User: How can a small protein grip a surface where strands run beside helices, and oily side chains mix with charged ones? My target is a virion structural protein from an unclassified Caudoviricetes virus, and my starting point is a 76-residue minibinder.

Target: MNIQTNVLLECGYRDGDKNKSIAIYRFEQTLPGRDLSYFAVSSIDPKEDLDKFLVYAKFFNTRSVSTAYLHAFMKYDSGQDFTEQDYHDMNVGKCYEELLADV

Starting binder: MDERELLRLLLLFLLELIARAARKGGEDGEVDFWFRTGTITYDGRIRIKDGTIYFTMTVKKEDGKSSIFSVFYRIP

Here is the predicted structure of the unmutated complex.
Amino acid sequence: MNIQTNVLLECGYRDGDKNKSIAIYRFEQTLPGRDLSYFAVSSIDPKEDLDKFLVYAKFFNTRSVSTAYLHAFMKYDSGQDFTEQDYHDMNVGKCYEELLADV
Amino acid sequence: MDERELLRLLLLFLLELIARAARKGGEDGEVDFWFRTGTITYDGRIRIKDGTIYFTMTVKKEDGKSSIFSVFYRIP
């Protein structure tokens, strides 16, 4: 299993004891007979805990869709009401298990 | 990444942080923040003291050039 992640966008804040961040990664993995290449969005740093990153990250085919997910996530974090488009954007991404099933 | 989409994300992020800082009840409040792409880094601080919001942000670009924005606003 050869997984490489590169940070494309990172944002976060520190407010006393609270420290929150989220990032968009370029995710690449070499598999037998197939290479995976996706944009991944996660609050978990794959360099710190790759297994947890793979469980919770959302994966997208394009950068623009991954930024739409991040934007919808920021609206949720701020407590704004979700539109129908926001629900769509939150549900477009795949989990890692779904990526493997397409083999 | 579309530059306008990135600017919208940054603006939404900053507005949320300012709102969070303003909702704090204490006289003093401070939030450090960052928003980083492969080409531009935004790092800053939002502080409330004596009913005034202090906003400071450093913008660093890929070519090494940087600029600083400082703004303050008295909360009515």

Advisor: It has to bury nonpolar surface while giving polar groups partners to replace the water they lose. Here the binder presents its first helix and first strand to the site. All the structures and outcomes we discuss are computed, with predicted complexes judged at their interface, and none is measured.

User: Take each step against the working design, the best so far. What does L7D do to the binder?

Advisor: Leu7, in the first helix, has no lasting target contact. Predicted affinity is essentially unchanged, so Leu7 stays. Aspartate finds no partner either, which probably explains the indifference.

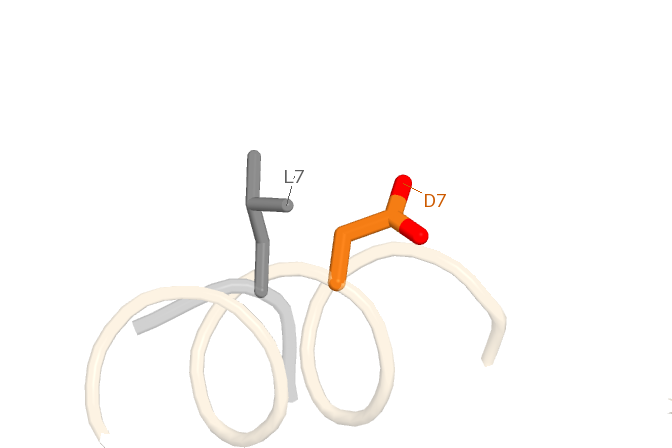
L7D, with no target residue near enough to draw; close-ups show the old side chain gray, the new orange and target residues blue. Throughout, dashed lines are the polar contacts of just the one model drawn; the description keeps to bonds found in a majority of the models.

User: What about L17I/F72V?

Advisor: Helix residue Leu17 rests against the target's Tyr13, while Phe72, in the fourth strand, makes no steady contact. The pair is superior by the score and becomes the working design. Ile17 still meets Tyr13 and Val72 remains uninvolved, so the contacts neither explain the gain nor assign credit.

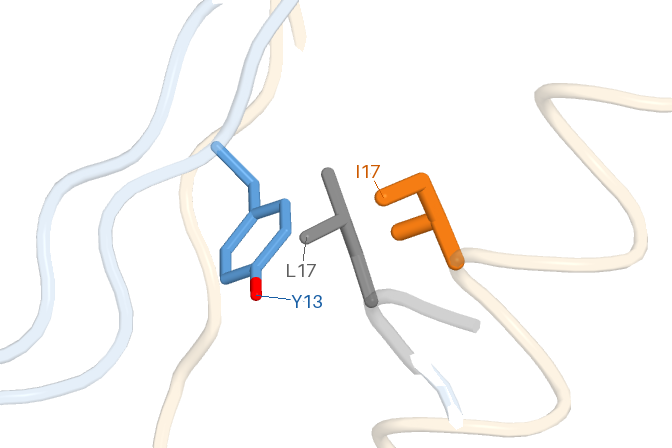
L17I beside target Tyr13.

User: And E16Y?

Advisor: Glu16, on the helix, lies against target Lys75 and hydrogen-bonds to Gln80. The score is about level, and Glu16 is retained. Tyrosine reaches target Tyr13, Met74 and Ser78, and hydrogen-bonds to Asp77 and the Met74 backbone. The new contacts may simply offset those surrendered.

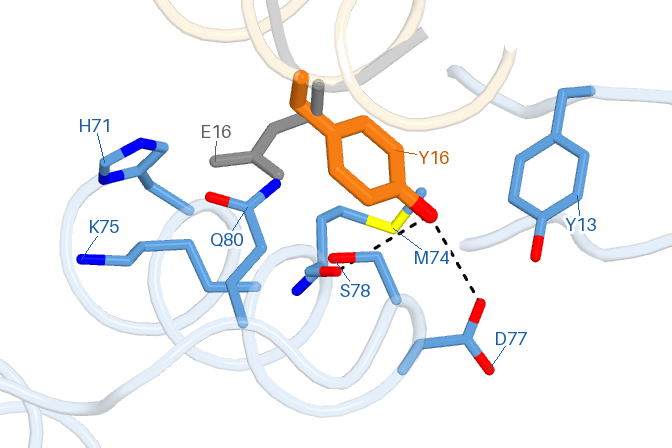
E16Y among target Tyr13, Met74, Lys75, Asp77, Ser78 and Gln80.

User: How does F13R/W34F fare?

Advisor: Helix residue Phe13 touches target Cys11 and Met74. Trp34, in the first strand, covers target Cys11, Gly12, Tyr13 and Ser21, pairing backbones with Gly12. The combination is computed to be unfavorable and is dropped. The binder shifts, and Arg13 forms a salt bridge with target Asp77, while Phe34 keeps the backbone bond but loses Tyr13 and Ser21. Reduced aromatic packing at either position could be responsible.

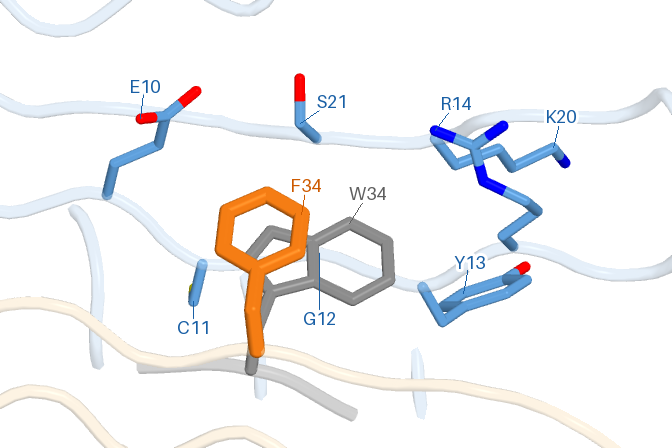
W34F along target Glu10, Cys11, Gly12 and Tyr13.

User: What happens with I18V/G38E?

Advisor: Neither Ile18 in the helix nor Gly38 in a loop steadily touches the target. Predicted affinity is higher, and both mutations carry forward. Val18 stays out of contact, but Glu38 packs and pairs backbones with target Leu8 and forms a salt bridge to Arg63. The binder repositions, bringing its Glu3 to Arg63 too. Acids around that positive charge are a plausible reason, though neither mutation is tested alone.

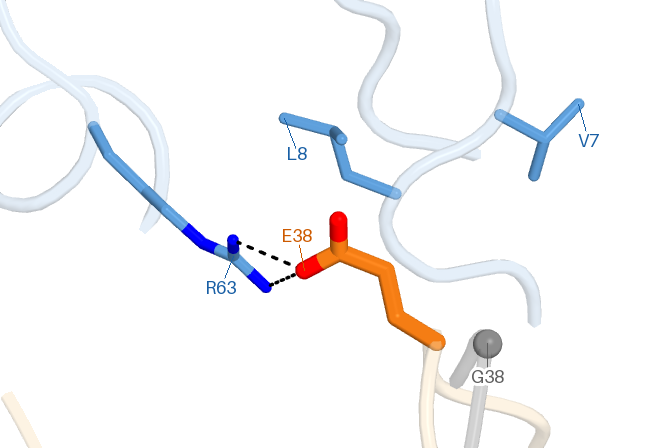
G38E near target Val7, Leu8 and Arg63.

User: What about W34Q/T37W?

Advisor: Trp34 spans target Cys11 through Tyr13, and loop residue Thr37 touches target Leu9. This variant is far inferior by the score and is discarded. No reliable binding arrangement emerges, so new contacts are unknown. Losing one large ring or accommodating another might be to blame.

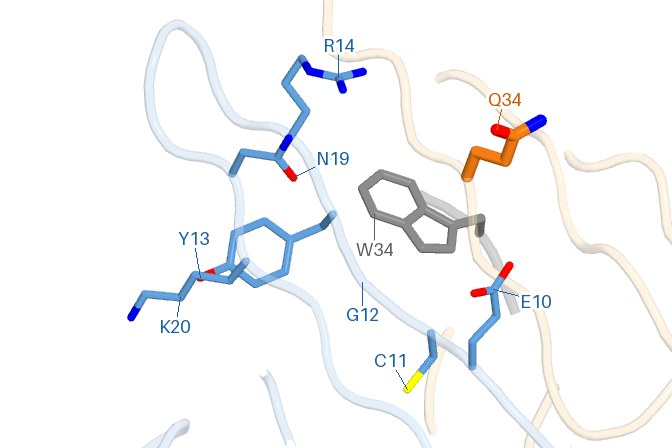
W34Q, laid onto the earlier design's pose, near target Cys11, Gly12 and Tyr13.

User: And M1L/V31R?

Advisor: The binder's terminal Met1 lies on target Thr67 and His71, and strand residue Val31 on Tyr13. Predicted affinity is much lower, so neither is kept. Arg31 gains a salt bridge to target Asp15, but Leu1 only grazes the surface, and the shifted binder loses Glu3's bridge to Arg63. The new ion pair apparently cannot offset the losses.

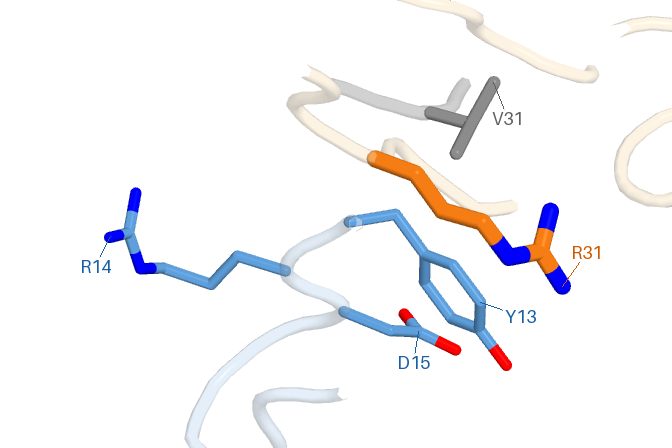
V31R beside target Tyr13, Arg14 and Asp15.

User: What does V31S/W34F do?

Advisor: Both strand residues touch target Tyr13, and Trp34 also covers Cys11 and Gly12. The pair is inferior by the score and is set aside. In a shifted pose, Ser31 meets target Asp15 and Phe34 covers Glu10 through Gly12, leaving neither on Tyr13. Lost packing against that ring is a likely cost.

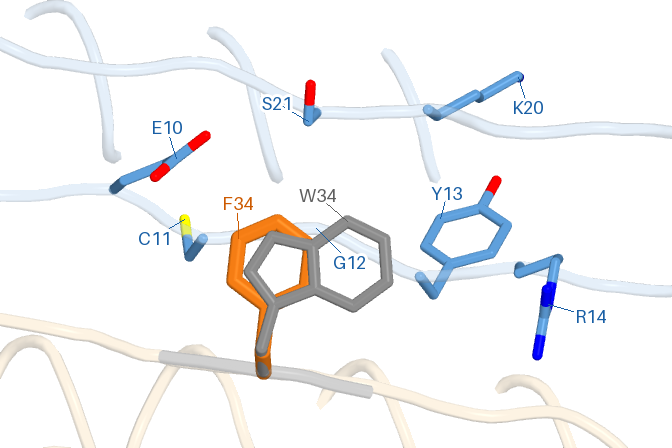
W34F near target Glu10, Cys11, Gly12 and Tyr13.

User: How about F33L?

Advisor: Phe33, in the first strand, only brushes target Gly12 and Tyr13. The mutation is computed to be strongly unfavorable, so Phe33 stays. Leucine does pack against Tyr13, yet binder Glu3 loses target Leu9, and binder Leu6 loses Leu70 and His71. Phenylalanine may support the binder's own fold, holding its helix in position.

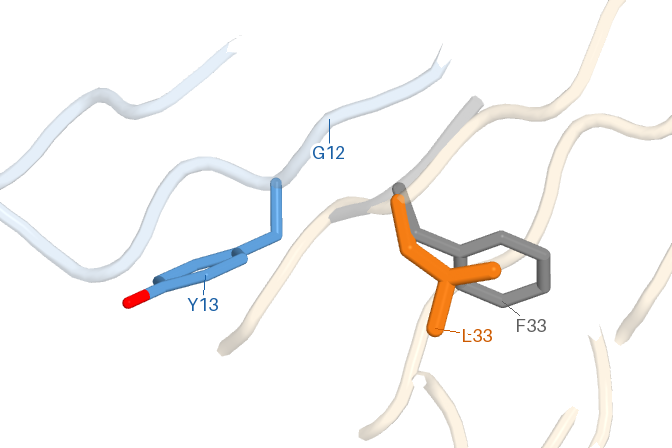
F33L beside target Gly12 and Tyr13.

User: And F13V/E30F?

Advisor: Phe13 now rests on target Tyr13 and Ser78, while strand residue Glu30 skims Asp15. Predicted affinity falls sharply, and the pair is rejected. Val13 reaches only target Met74, Phe30 hardly engages, and binder Leu6 again loses Leu70 and His71. Valine may be too short, although Phe30 could contribute.

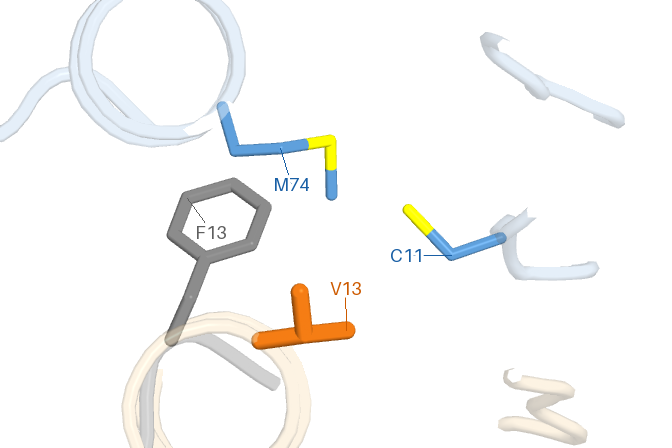
F13V near target Cys11 and Met74, with the old binder laid onto the new pose.

User: What about M1T/F33L?

Advisor: Met1 touches target Thr67 and His71, and Phe33 lightly meets Gly12 and Tyr13. The result is far inferior by the score, leaving the working design unchanged. Thr1 has no lasting contact, Leu33 packs against Tyr13, and the binder moves. Since F33L alone is very costly, this says little about threonine.

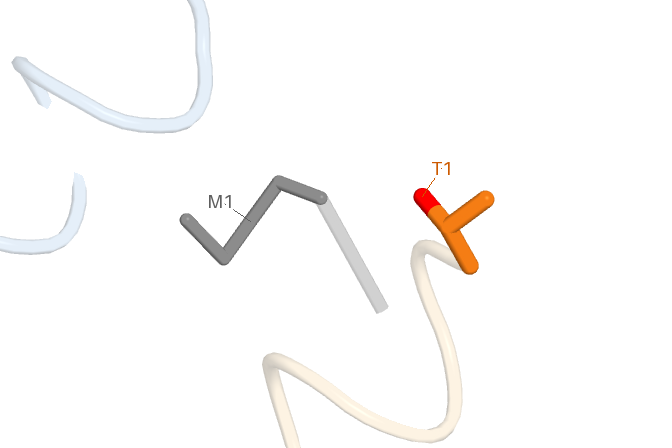
M1T, with the old binder laid onto the new pose and no target residue near enough to draw.

User: How does F35A fare?

Advisor: Strand residue Phe35 covers target Leu9 and Cys11. With alanine, predicted affinity is much lower, so the ring stays. Ala35 reaches only Cys11, and the binder shifts, breaking Glu3's bridge to target Arg63. A methyl group probably leaves this nonpolar patch underfilled.

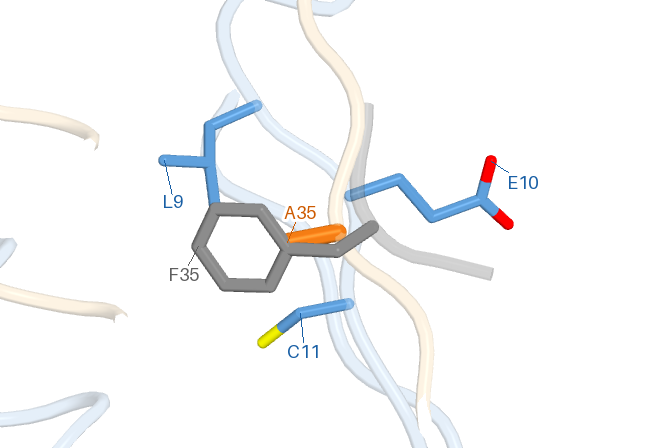
F35A beside target Leu9, Glu10 and Cys11.

User: And L10E?

Advisor: Leu10, on the helix, sits at the fringe of target Cys11, Gly12 and Met74. The change is computed to be unfavorable and is not adopted. Glu10 finds no steady partner, and the pose moves. A carboxylate is probably costly to strip of water in such nonpolar surroundings.

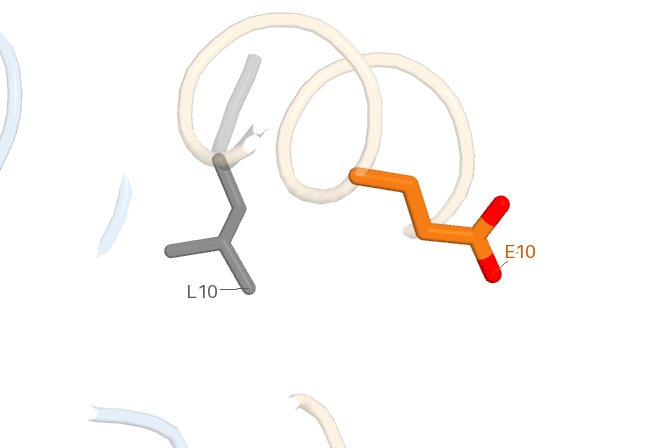
L10E, with the old binder laid onto the new pose and no target residue near enough to draw.

User: What does K24R do?

Advisor: Helix residue Lys24 has no steady contact in the working design. Arginine is superior by the score and is carried forward. It forms a salt bridge with target Asp15, while binder Ile17 gains contacts with Tyr13 and Asp15, and binder Leu10 with Met74. Its broad guanidinium group may hold the carboxylate more consistently than lysine's amine.

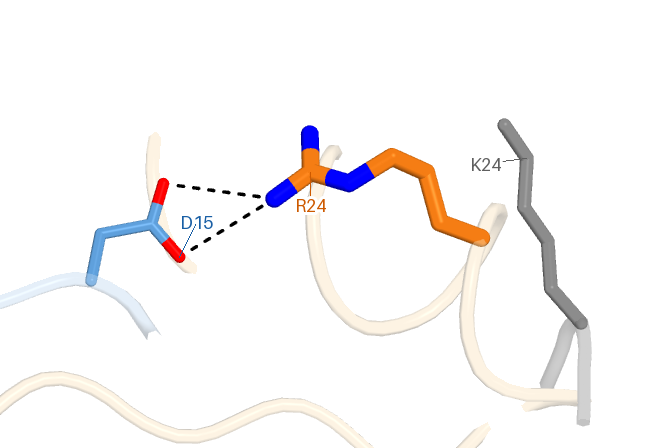
K24R beside target Asp15.

User: What about R20E/E38P?

Advisor: Helix residue Arg20 hydrogen-bonds to the backbone of target Ser78, and Glu38 engages Leu8 and Arg63. Together the mutations are computed to be highly unfavorable, and both are dropped. The binder shifts, Glu20 scarcely reaches Ser78, and Pro38 keeps only the Leu8 packing. Proline has neither a backbone NH nor a charge, and glutamate cannot replace arginine as a donor, so both plausibly contribute.

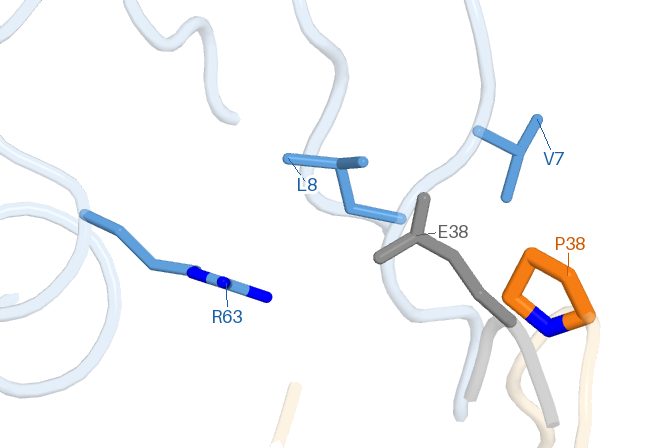
E38P near target Val7, Leu8 and Arg63.

User: And I17L?

Advisor: Ile17 packs against target Tyr13 and Asp15. Restoring leucine lowers predicted affinity, so isoleucine stays. Leu17 keeps only Tyr13, and the binder moves, costing Met1 its hydrogen bonds to target Ser64 and Thr67. Isoleucine's branching near the backbone seems to fit better, suggesting it helped in L17I/F72V too.

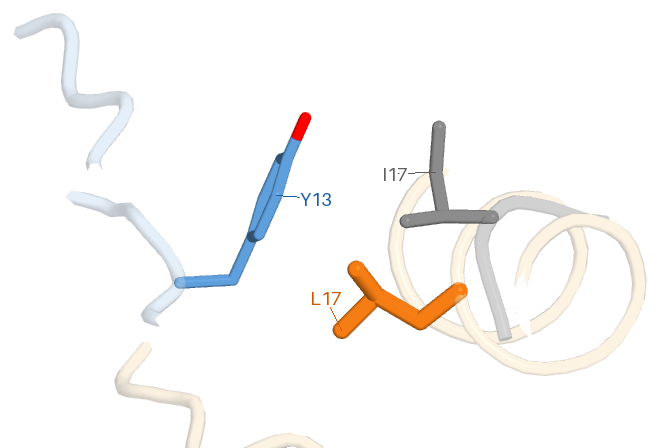
I17L beside target Tyr13, with the old binder laid onto the new pose.

User: How about F13L/R24Q?

Advisor: Phe13 now contacts target Tyr13, Met74, Lys75, Ser78 and Gln80, and Arg24 pairs with Asp15. This variant is inferior by the score and is not kept. Leu13 loses Tyr13, Ser78 and a backbone hydrogen bond to Gln80, while neutral Gln24 has no steady partner. Either the missing ring or the missing charge could explain it.

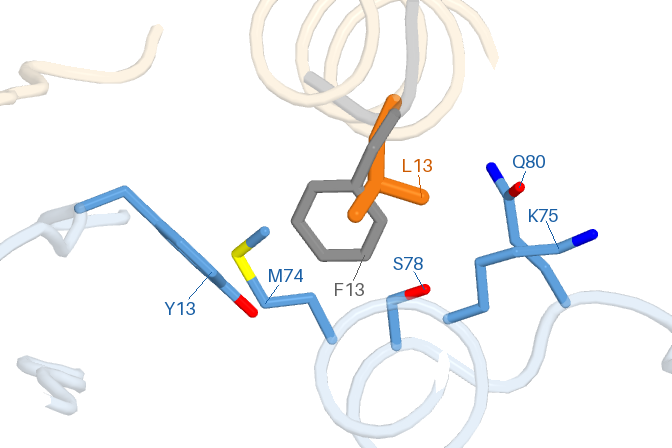
F13L among target Tyr13, Met74, Lys75, Ser78 and Gln80.

User: Which design comes out best, and what does this target want?

Advisor: The best carries L17I/I18V/K24R/G38E/F72V. It is far superior to the start by the score, with a confidently predicted interface.

Final binder: MDERELLRLLLLFLLEIVARAARRGGEDGEVDFWFRTETITYDGRIRIKDGTIYFTMTVKKEDGKSSIFSVVYRIP

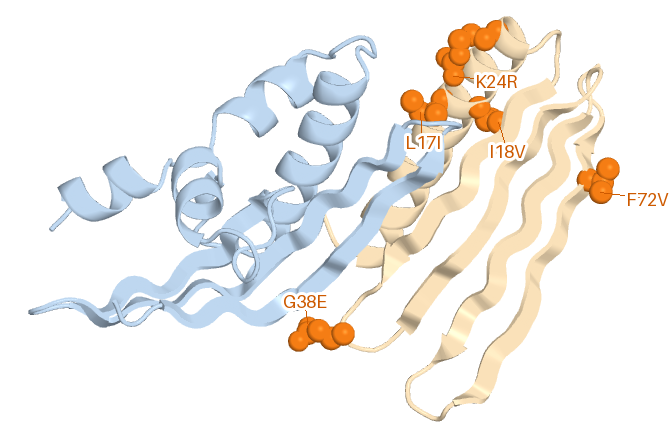
The whole final complex, with the target pale blue, the binder pale orange and side chains that differ from the start as orange spheres.

The predictions favor a binder strand that pairs backbones with the target's, joining binder Asp32, Trp34, Arg36 and Glu38 to target Arg14, Gly12, Glu10 and Leu8, respectively. They also favor a nonpolar center, with binder Phe35 over target Leu9 and Cys11, Ile17 against Tyr13, Leu10 near Met74, and Phe33 as a likely internal support. Large aromatics at binder positions 13 and 34 look preferable, though those were changed only alongside other mutations.

At the edges, the models favor complementary charges: binder Arg24 for target Asp15, Asp32 for Arg14, and Glu3 and Glu38 for Arg63. They argue against shrinking the aromatic side chains, putting an acid at position 10 and, less certainly, placing proline at 38. A new salt bridge is not expected to help if packing elsewhere is sacrificed for it.